The target is a chalcone isomerase family protein from Pseudoalteromonas xiamenensis, or possibly one domain of it. The site brings together strand, loop and helical surfaces, and the binder is a helical minibinder of 63 residues.

Target sequence: MHRFISLFIFFSICVVHSAKAHSTGYESFKPVAGETTYRYLFWDVYSAQLFTPTGQYNPEDPLALLLTYKMTLKGKDIAERSIKEMRLQGLKDKSKQVAWGNTLKTIFPDVGDGDVLLGQKNADGSTSFYYNNNQIGFIDDADFTSWFFNIWLGQKTSEPALRAELLGLEGNKK

Starting binder: QSLLSKEEVKAIIREYLRNKKMKEALALAPEQGPQYYEEVGRIAFELSTEDDDFDEEIAASIQ

Structure prediction before any mutation:
């Protein structure tokens, strides 16, 4: 009489907690240009890189803007600066400034050196936000999406040299 | 929690913009340490969002 069925089924559940589960949407995107650095006075604030499905920027296409921070900033100050940049480009609607500012203060975390904030313009005109590969926000408002990414990519940006570098433009881009 | 006041940071930045001498500008603070420089930067960025006159003063000086 043999009863040796200790079949120890190890479910080796390699639960690989993919640290990238929330950034899979842009994995197939191509860089438009190299990494570039934004400075404020003599501080490097972040490095930035733009990604698109084709490797070219078209205003109607999806995109991902990857920001790797180089200094410690409060999320509320990042949100307030974003609204100020929209205002400098001509956003006059004060109710949008307040509503979007409050929304961004809820979404944006405090950041430090090496932290990644990713903004993704989706094909439907919505914006997804990721912090270190975790989704932290979603804004289903195509008007917001346009104003937000125009901070870097708009013709009226406060940083035309940064825009030219993000877009891979050569020559005297001012 | 800040080691520096906003007024101290404004003084540091204005001294730099006037003289382009960062060591002298940084010496205006009463205390100096390794995190001192980073704190000046963090507060300067905060001021850029809330004090439009100061932000414009900086922008005009670096043009």
């Amino acid at each position: 009489m043999h009863r040796f069925i200790s079949l120890f089924i190890f479910f080796s559940i390699c639960v690989v907690h993919s640290a990238k589960a929330h950034s899979t949407g842009y994995e197939s995107f191509k860089p438009v240009a190299g990494e570039t650095t934004y400075r404020y006075l003599f501080w490097d604030v972040y490095s930035a890189q733009l990604f698109t499905p084709t490797g070219q920027y078209n205003p109607e296409d999806p995109l991902a803007l990857l920001l790797t921070y180089k200094m410690t900033l409060k999320g509320k100050d990042i949100a307030e600066r974003s609204i100020k940049e929209m205002r400098l480009q001509g956003l006059k609607d004060k109710s949008k400034q307040v509503a979007w500012g409050n929304t961004l203060k809820t979404i944006f975390p405090d950041v430090g050196d090496g932290d990644v904030l990713l903004g993704q313009k989706n094909a439907d005109g919505s914006t997804s936000f990721y912090y270190n590969n975790n989704q932290i926000g979603f804004i289903d408002d195509a008007d917001f999406t346009s104003w937000f990414f125009n901070i870097w990519l708009g013709q009226k940006t406060s940083e035309p040299a940064l825009r030219a570098e993000l877009l891979g433009l050569e020559g005297n881009k001012k | 929690q800040s080691l520096l006041s906003k007024e101290e940071v404004k003084a540091i930045i204005r001294e730099y913009l006037r003289n382009k001498k960062m060591k002298e500008a940084l010496a205006l603070a009463p205390e100096q340490g390794p995190q001192y420089y980073e704190e000046v930067g963090r507060i300067a960025f905060e001021l850029s969002t809330e004090d439009d006159d100061f932000d414009e003063e900086i922008a005009a000086s670096i043009q």

One part of the target's site is largely aromatic and nonpolar: Tyr38, Tyr40, Trp43 and Val45 in strands, with Leu41, Phe42, Met71, Thr72 and Leu73 in loops. The helical part is charged, offering Asp77, Glu80, Arg81, Lys84 and Arg87.

All structures and outcomes here are computed predictions, untested by experiment. Every mutation is in the binder, and each variant is built on and compared with the reference, the best design so far.

## Variant 1

Are Y16W and A44Q together predicted to increase binding, decrease it or leave it unchanged?

Result: Decreased, sharply. In the reference, binder Tyr16 in helix 1 rests against target Phe42, while Ala44 in helix 3 grazes target Tyr40 and Trp43. The variant has no reliable docked position. Both side chains grow, so crowding is plausible, but neither can be singled out.

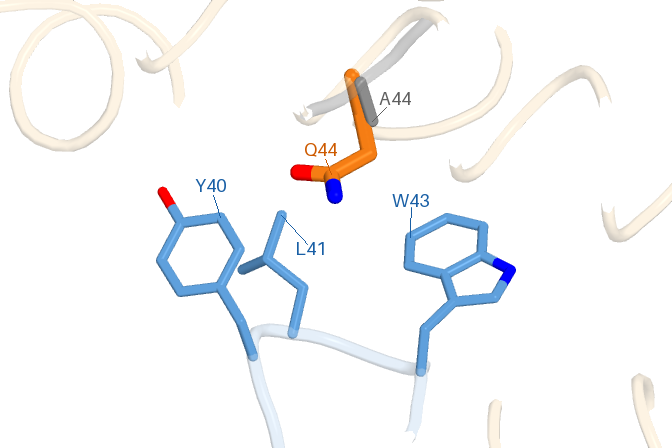
A44Q near target Tyr40, Leu41 and Trp43, with the old side chain gray, the new one orange and target residues blue. Throughout, dashed lines are the polar contacts of just the one model drawn; the text goes by what most predictions agree on, which may be fewer bonds.

## Variant 2

If we make L17N and F45Q, do we lose predicted affinity?

Result: Yes, it falls steeply. Binder Leu17 has no lasting target contact, but Phe45 in helix 3 lies against target Leu73, Asp77 and Arg81. With both positions polar, the binder cannot be placed with confidence. Losing the ring's nonpolar surface is a likely cause, although Leu17 may support the binder's own fold.

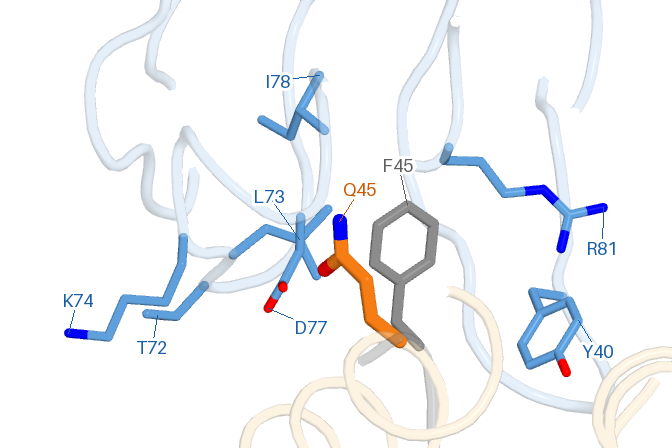
F45Q laid onto the reference pose, with target Tyr40, Leu73, Asp77 and Arg81 among the residues drawn.

## Variant 3

Is the predicted effect of I13W on affinity positive, negative or null?

Result: Negative. Binder Ile13 in helix 1 touches target Leu41 and Trp43; tryptophan keeps Leu41 but trades Trp43 for Phe42. Farther away, binder Thr49 loses its hydrogen bond to target Glu80, suggesting that the bulkier ring shifts how the binder sits.

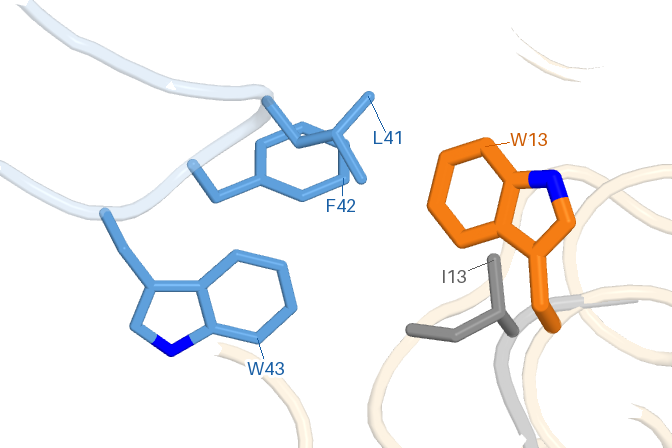
I13W beside target Leu41, Phe42 and Trp43.

## Variant 4

Do Y16W and L17W render the binder less effective in the prediction?

Result: Yes, less effective. Binder Trp17 reaches target Leu41 and Phe42, but Trp16 gives up the tyrosine's contact with Phe42 and only brushes target Trp43. The salt bridge from binder Asp52 to target Lys84 also disappears. Added aromatic surface may not repay the disturbed polar contacts.

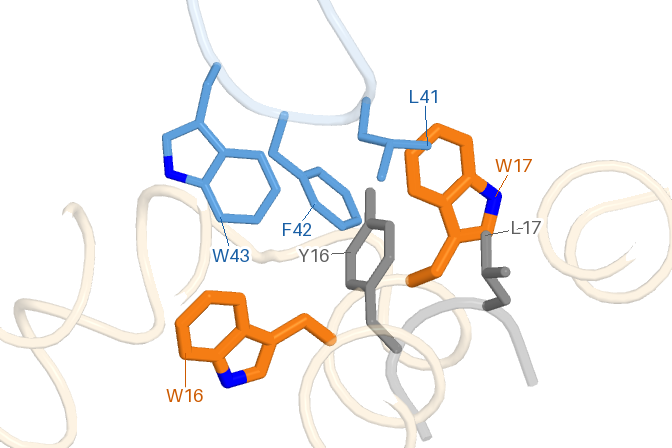
Y16W and L17W with target Leu41, Phe42 and Trp43.

## Variant 5

Is it true that R42K and D52L would leave predicted binding unaffected?

Result: No, it would drop. Binder residue 42, in helix 3, only skims target Met71 and Thr72 as either arginine or lysine. Binder Asp52, in a loop, forms salt bridges with target Lys84 and Arg87, which uncharged leucine cannot replace. That loss is the likelier cause, though the mutations are not separated.

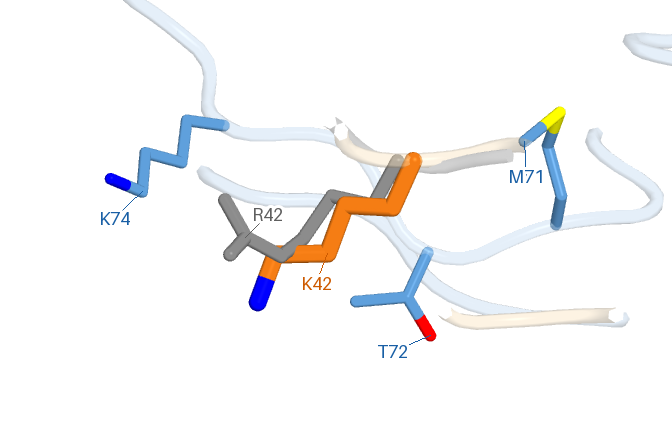
R42K near target Met71, Thr72 and Lys74.

## Variant 6

What is the outcome of S48N for complex formation?

Result: Complex formation is predicted to be favoured. Binder Ser48 in helix 3 touches target Tyr40, and its side chain hydrogen-bonds to target Arg81. Asparagine keeps both and adds a side-chain bond to target Lys84, plausibly because its amide reaches farther than a hydroxyl.

The aromatic end rearranges too. Binder Ile13 and Tyr16 let go, while Leu26 in helix 2 settles against target Phe42 and Trp43, and binder Met22 gains Trp43. This variant becomes the reference.

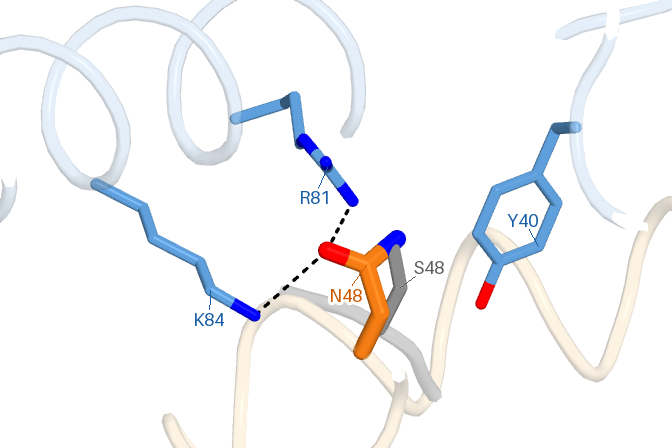
S48N with target Tyr40, Arg81 and Lys84.

## Variant 7

How would you classify predicted binding after Y16L: increased, decreased or unchanged?

Result: Greatly decreased. Binder residue 16 now has no persistent target contact as tyrosine or leucine. Yet binder Ala44 loses its backbone hydrogen bond to target Tyr40, and binder Phe45 and Glu46 slip off target Asp77. The effect appears indirect, perhaps through helix packing within the binder.

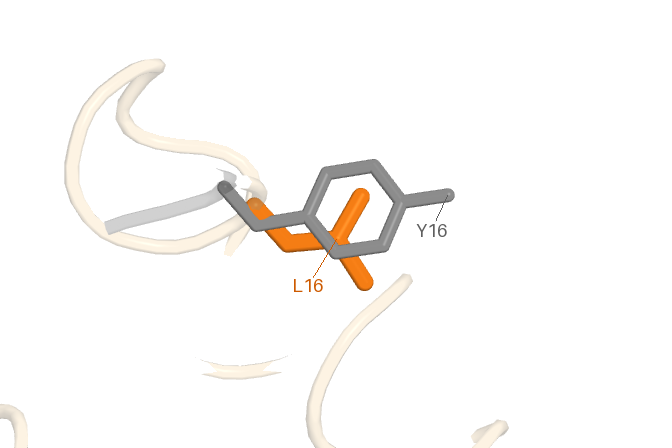
Y16L, with no target residue close enough to draw.

## Variant 8

Does making R42Q cost us predicted affinity?

Result: Yes, affinity falls. Binder Arg42 lies against target Met71 and Thr72 in this reference, and glutamine does the same. A positive charge is removed, but no contact is seen to break, so the contacts leave the decline unexplained.

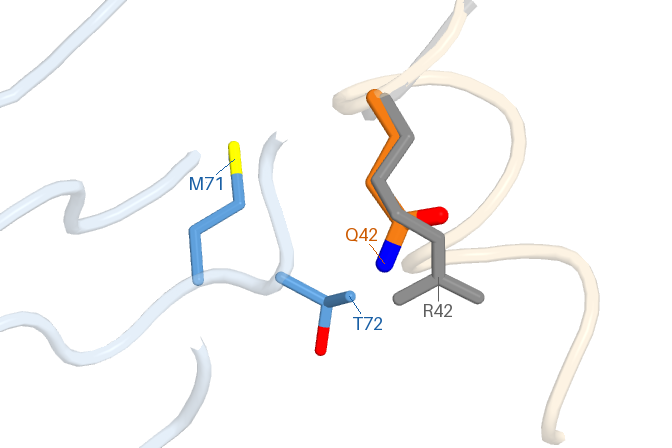
R42Q beside target Met71 and Thr72.

## Variant 9

Do L26Y and Y37F have a positive, negative or null effect on modelled affinity?

Result: Strongly negative. Binder Leu26 nestles against target Phe42 and Trp43, whereas tyrosine holds neither. In helix 3, binder Phe37 retains the tyrosine's packing and backbone hydrogen bond with Trp43. Helix 1 returns to the target as binder Met22 leaves Trp43. The pair seems to unseat helix 2, though either mutation could be responsible.

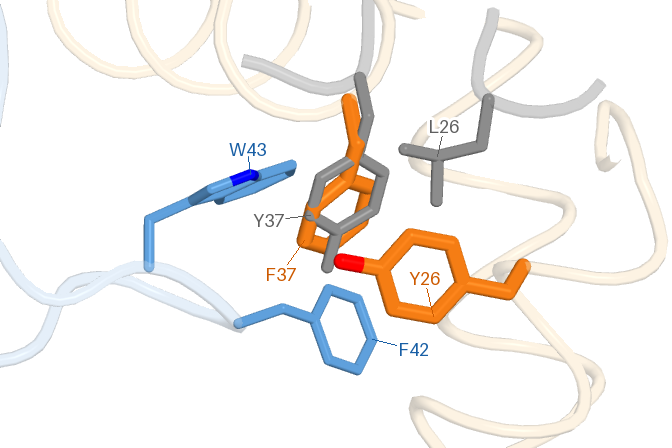
L26Y and Y37F with target Phe42 and Trp43.

## Variant 10

Is Y37H expected to make the binder less effective?

Result: Yes, much less effective. Histidine at binder position 37 preserves the packing and backbone bond with target Trp43 and even adds a side-chain hydrogen bond to it. The contacts do not account for the loss, and an extra hydrogen bond evidently guarantees nothing.

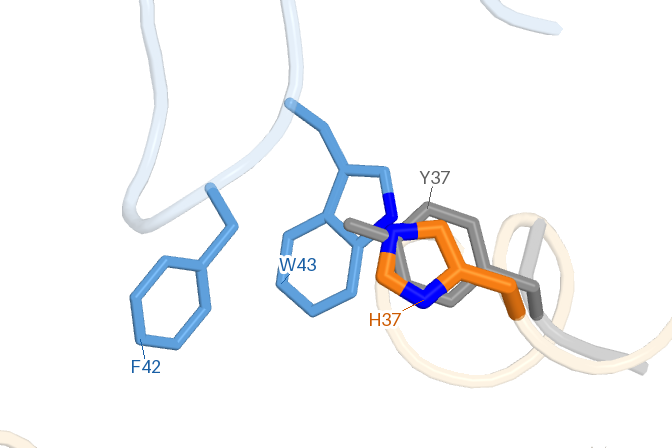
Y37H next to target Phe42 and Trp43.

## Variant 11

Would V40I and R42L leave modelled binding as it is?

Result: No, it would drop. In helix 3, binder Ile40 touches target Trp43 as valine does, and binder Leu42 meets target Met71 and Thr72 as arginine does. Both are more hydrophobic but find no new partner, and the contacts offer no clear cause.

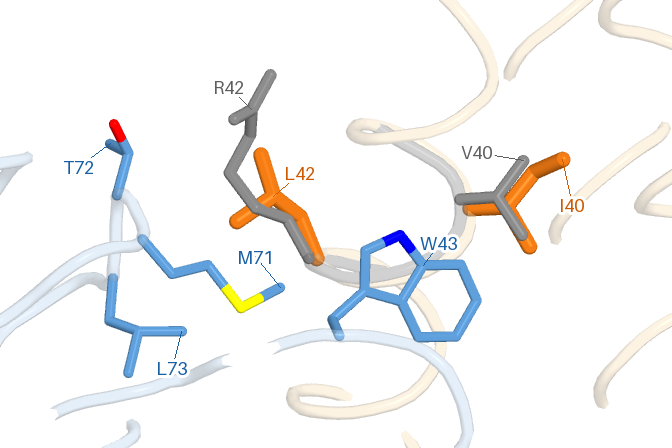
V40I and R42L with target Trp43, Met71, Thr72 and Leu73.

## Variant 12

What should we predict for complex formation with T49V?

Result: It is predicted to be strongly disfavoured. Binder Thr49 in helix 3 sits against target Glu80 and Arg81 and hydrogen-bonds to Glu80. Valine has nearly the same shape but no hydroxyl, so it touches these residues and target Asp77 without that bond. A methyl group probably suits this charged patch poorly. Binder Leu26 also loses target Phe42 and Trp43.

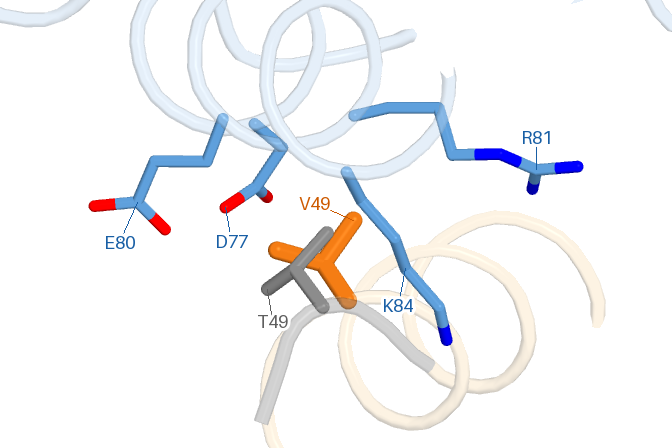
T49V among target Asp77, Glu80, Arg81 and Lys84.

## Variant 13

With F45A, is computed binding increased, decreased or unchanged?

Result: Decreased, by a wide margin. Binder Phe45 spans target Tyr40, Leu73, Asp77 and Arg81, and with alanine no dependable complex emerges. This lone mutation suggests that the ring is an anchor, in keeping with the earlier variant containing F45Q.

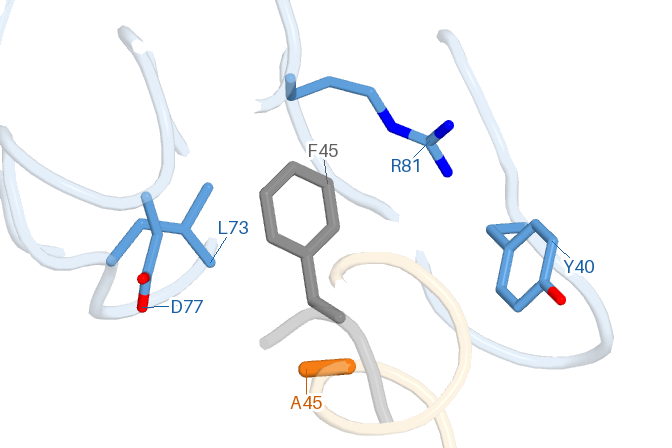
F45A with target Tyr40, Leu73, Asp77 and Arg81.

## Variant 14

If we introduce A44W and D51T, is predicted affinity lost?

Result: Yes, a great deal. The reference uses backbone hydrogen bonds here, from binder Ala44 to target Tyr40 and from binder loop residue Asp51 to target Lys84. The variant's placement is uncertain. Tryptophan may not fit where the backbone approaches so closely, but threonine could also reshape the loop.

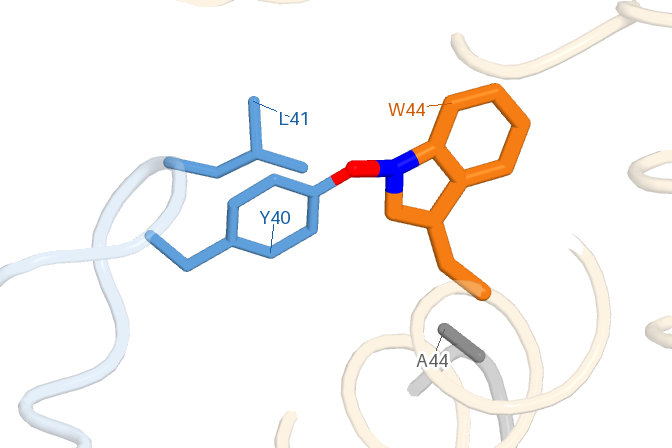
A44W near target Tyr40 and Leu41.

## Variant 15

Is Y37F by itself positive, negative or null for predicted affinity?

Result: Markedly negative. Binder Phe37 keeps the tyrosine's contacts with target Trp43 and adds target Phe42, but binder Leu26 loses both rings. Variant 9 therefore did not need L26Y to suffer. Since histidine also fares badly, tyrosine's combination of ring size and hydroxyl may help position the binder, although that hydroxyl shows no target bond in the reference.

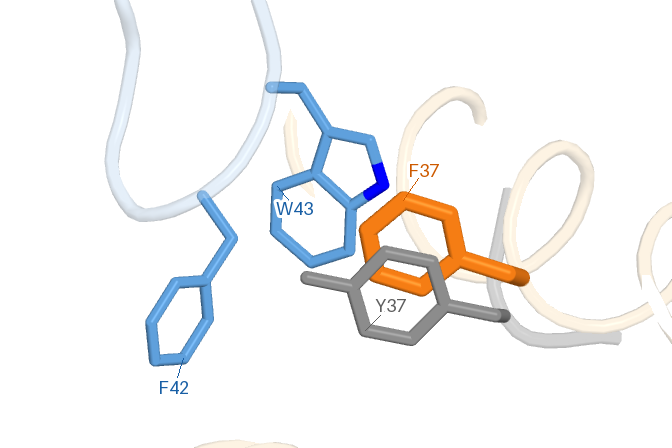
Y37F beside target Phe42 and Trp43.

## Variant 16

Does E38K leave the binder less effective at binding, as modelled?

Result: Yes, far less effective. Binder Glu38 in helix 3 just grazes target Trp43, and lysine makes no lasting contact. Binder Met22 and Leu26 lose Trp43 as well. No salt bridge to the target is broken, so the charge reversal may act through the binder's own helix arrangement.

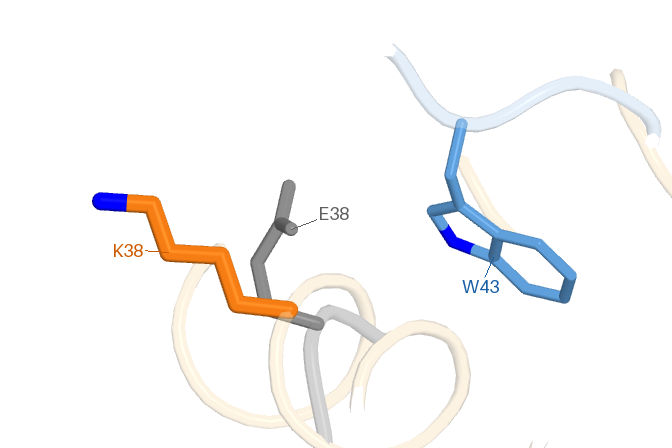
E38K near target Trp43.

## Variant 17

Is it true that R42Q with A59R would have no effect on predicted binding?

Result: No, binding would rise. Binder Gln42 keeps the contacts with target Met71 and Thr72. In helix 4, Ala59 has no steady partner, but arginine reaches target Leu41, presumably using its long nonpolar stem. Binder Phe45 shifts from target Asp77 toward target Val45 and Met71.

R42Q alone is unfavourable on the same reference, so the gain points to A59R, at least in this pairing. Both mutations pass into the new reference.

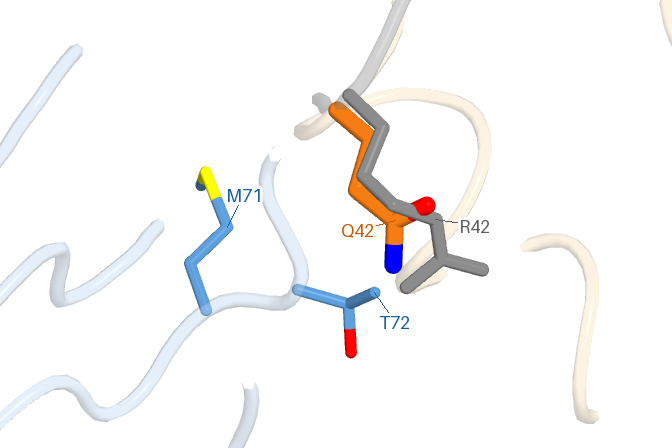
R42Q with target Met71 and Thr72.

## Variant 18

How do A44R and R59S affect complex formation?

Result: It is predicted to be heavily disfavoured. Binder Ala44 lightly touches target Tyr40 and Leu41, and binder Arg59 leans on Leu41. With one lengthened and the other shortened, no trustworthy docking remains. Crowding at 44, lost reach at 59, or both could explain it.

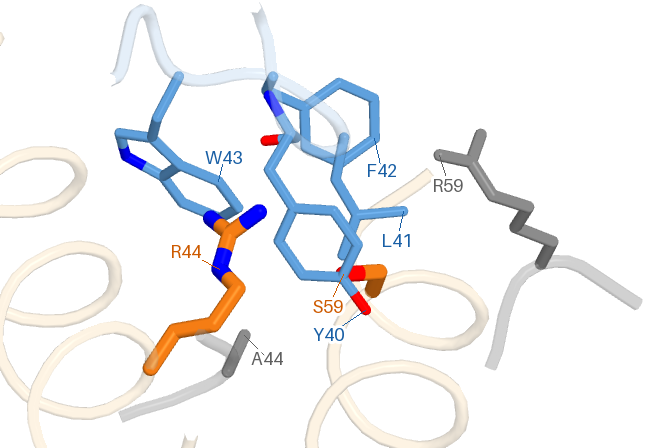
A44R and R59S laid onto the reference pose, with target Tyr40, Leu41, Phe42 and Trp43.

## What the target wants

The best design is variant 17, carrying R42Q, S48N and A59R. Its modelled interface is confident, and it is predicted to bind far better than the starting design.

Final binder: QSLLSKEEVKAIIREYLRNKKMKEALALAPEQGPQYYEEVGQIAFELNTEDDDFDEEIRASIQ

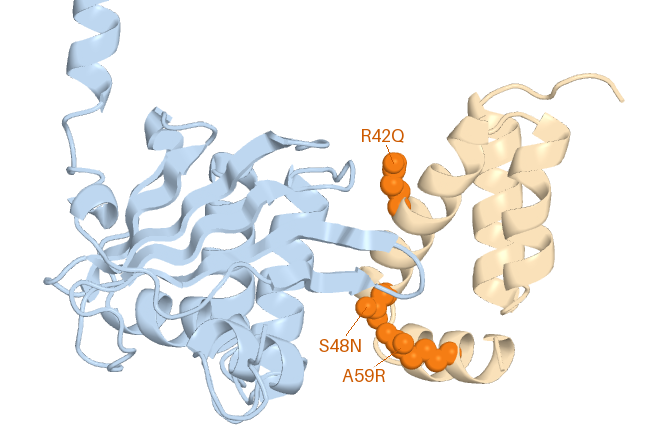
The final complex, with the target pale blue, the binder pale orange and side chains that differ from the start as orange spheres.

The predictions favour nonpolar cover for the target's aromatic stretch. Binder Met22 and Leu26 meet target Phe42 and Trp43, binder Tyr37 and Val40 add to Trp43, and binder Ile62 touches Phe42. Binder Ile58 and the long Arg59 cover target Leu41. Position 45 favours a large hydrophobic ring, with phenylalanine contacting target Tyr40, Val45, Met71, Leu73 and Arg81.

At the charged helix, they favour polar partners: binder Asn48 hydrogen-bonding to target Lys84, threonine at 49 beside target Glu80 and Arg81, and an acid at 52 for target Lys84 and Arg87. Binder Asp55 adds a hydrogen bond to target Tyr40.

The predictions argue against shrinking binder Phe45, replacing Tyr37 with phenylalanine or histidine, removing the hydroxyl of Thr49, or adding tryptophans to helix 1. Enlarging Ala44 and making Asp52 nonpolar also look risky, though both are seen only in paired mutations. Even binder Tyr16 and Glu38, with little or no target contact, appear best left as they are.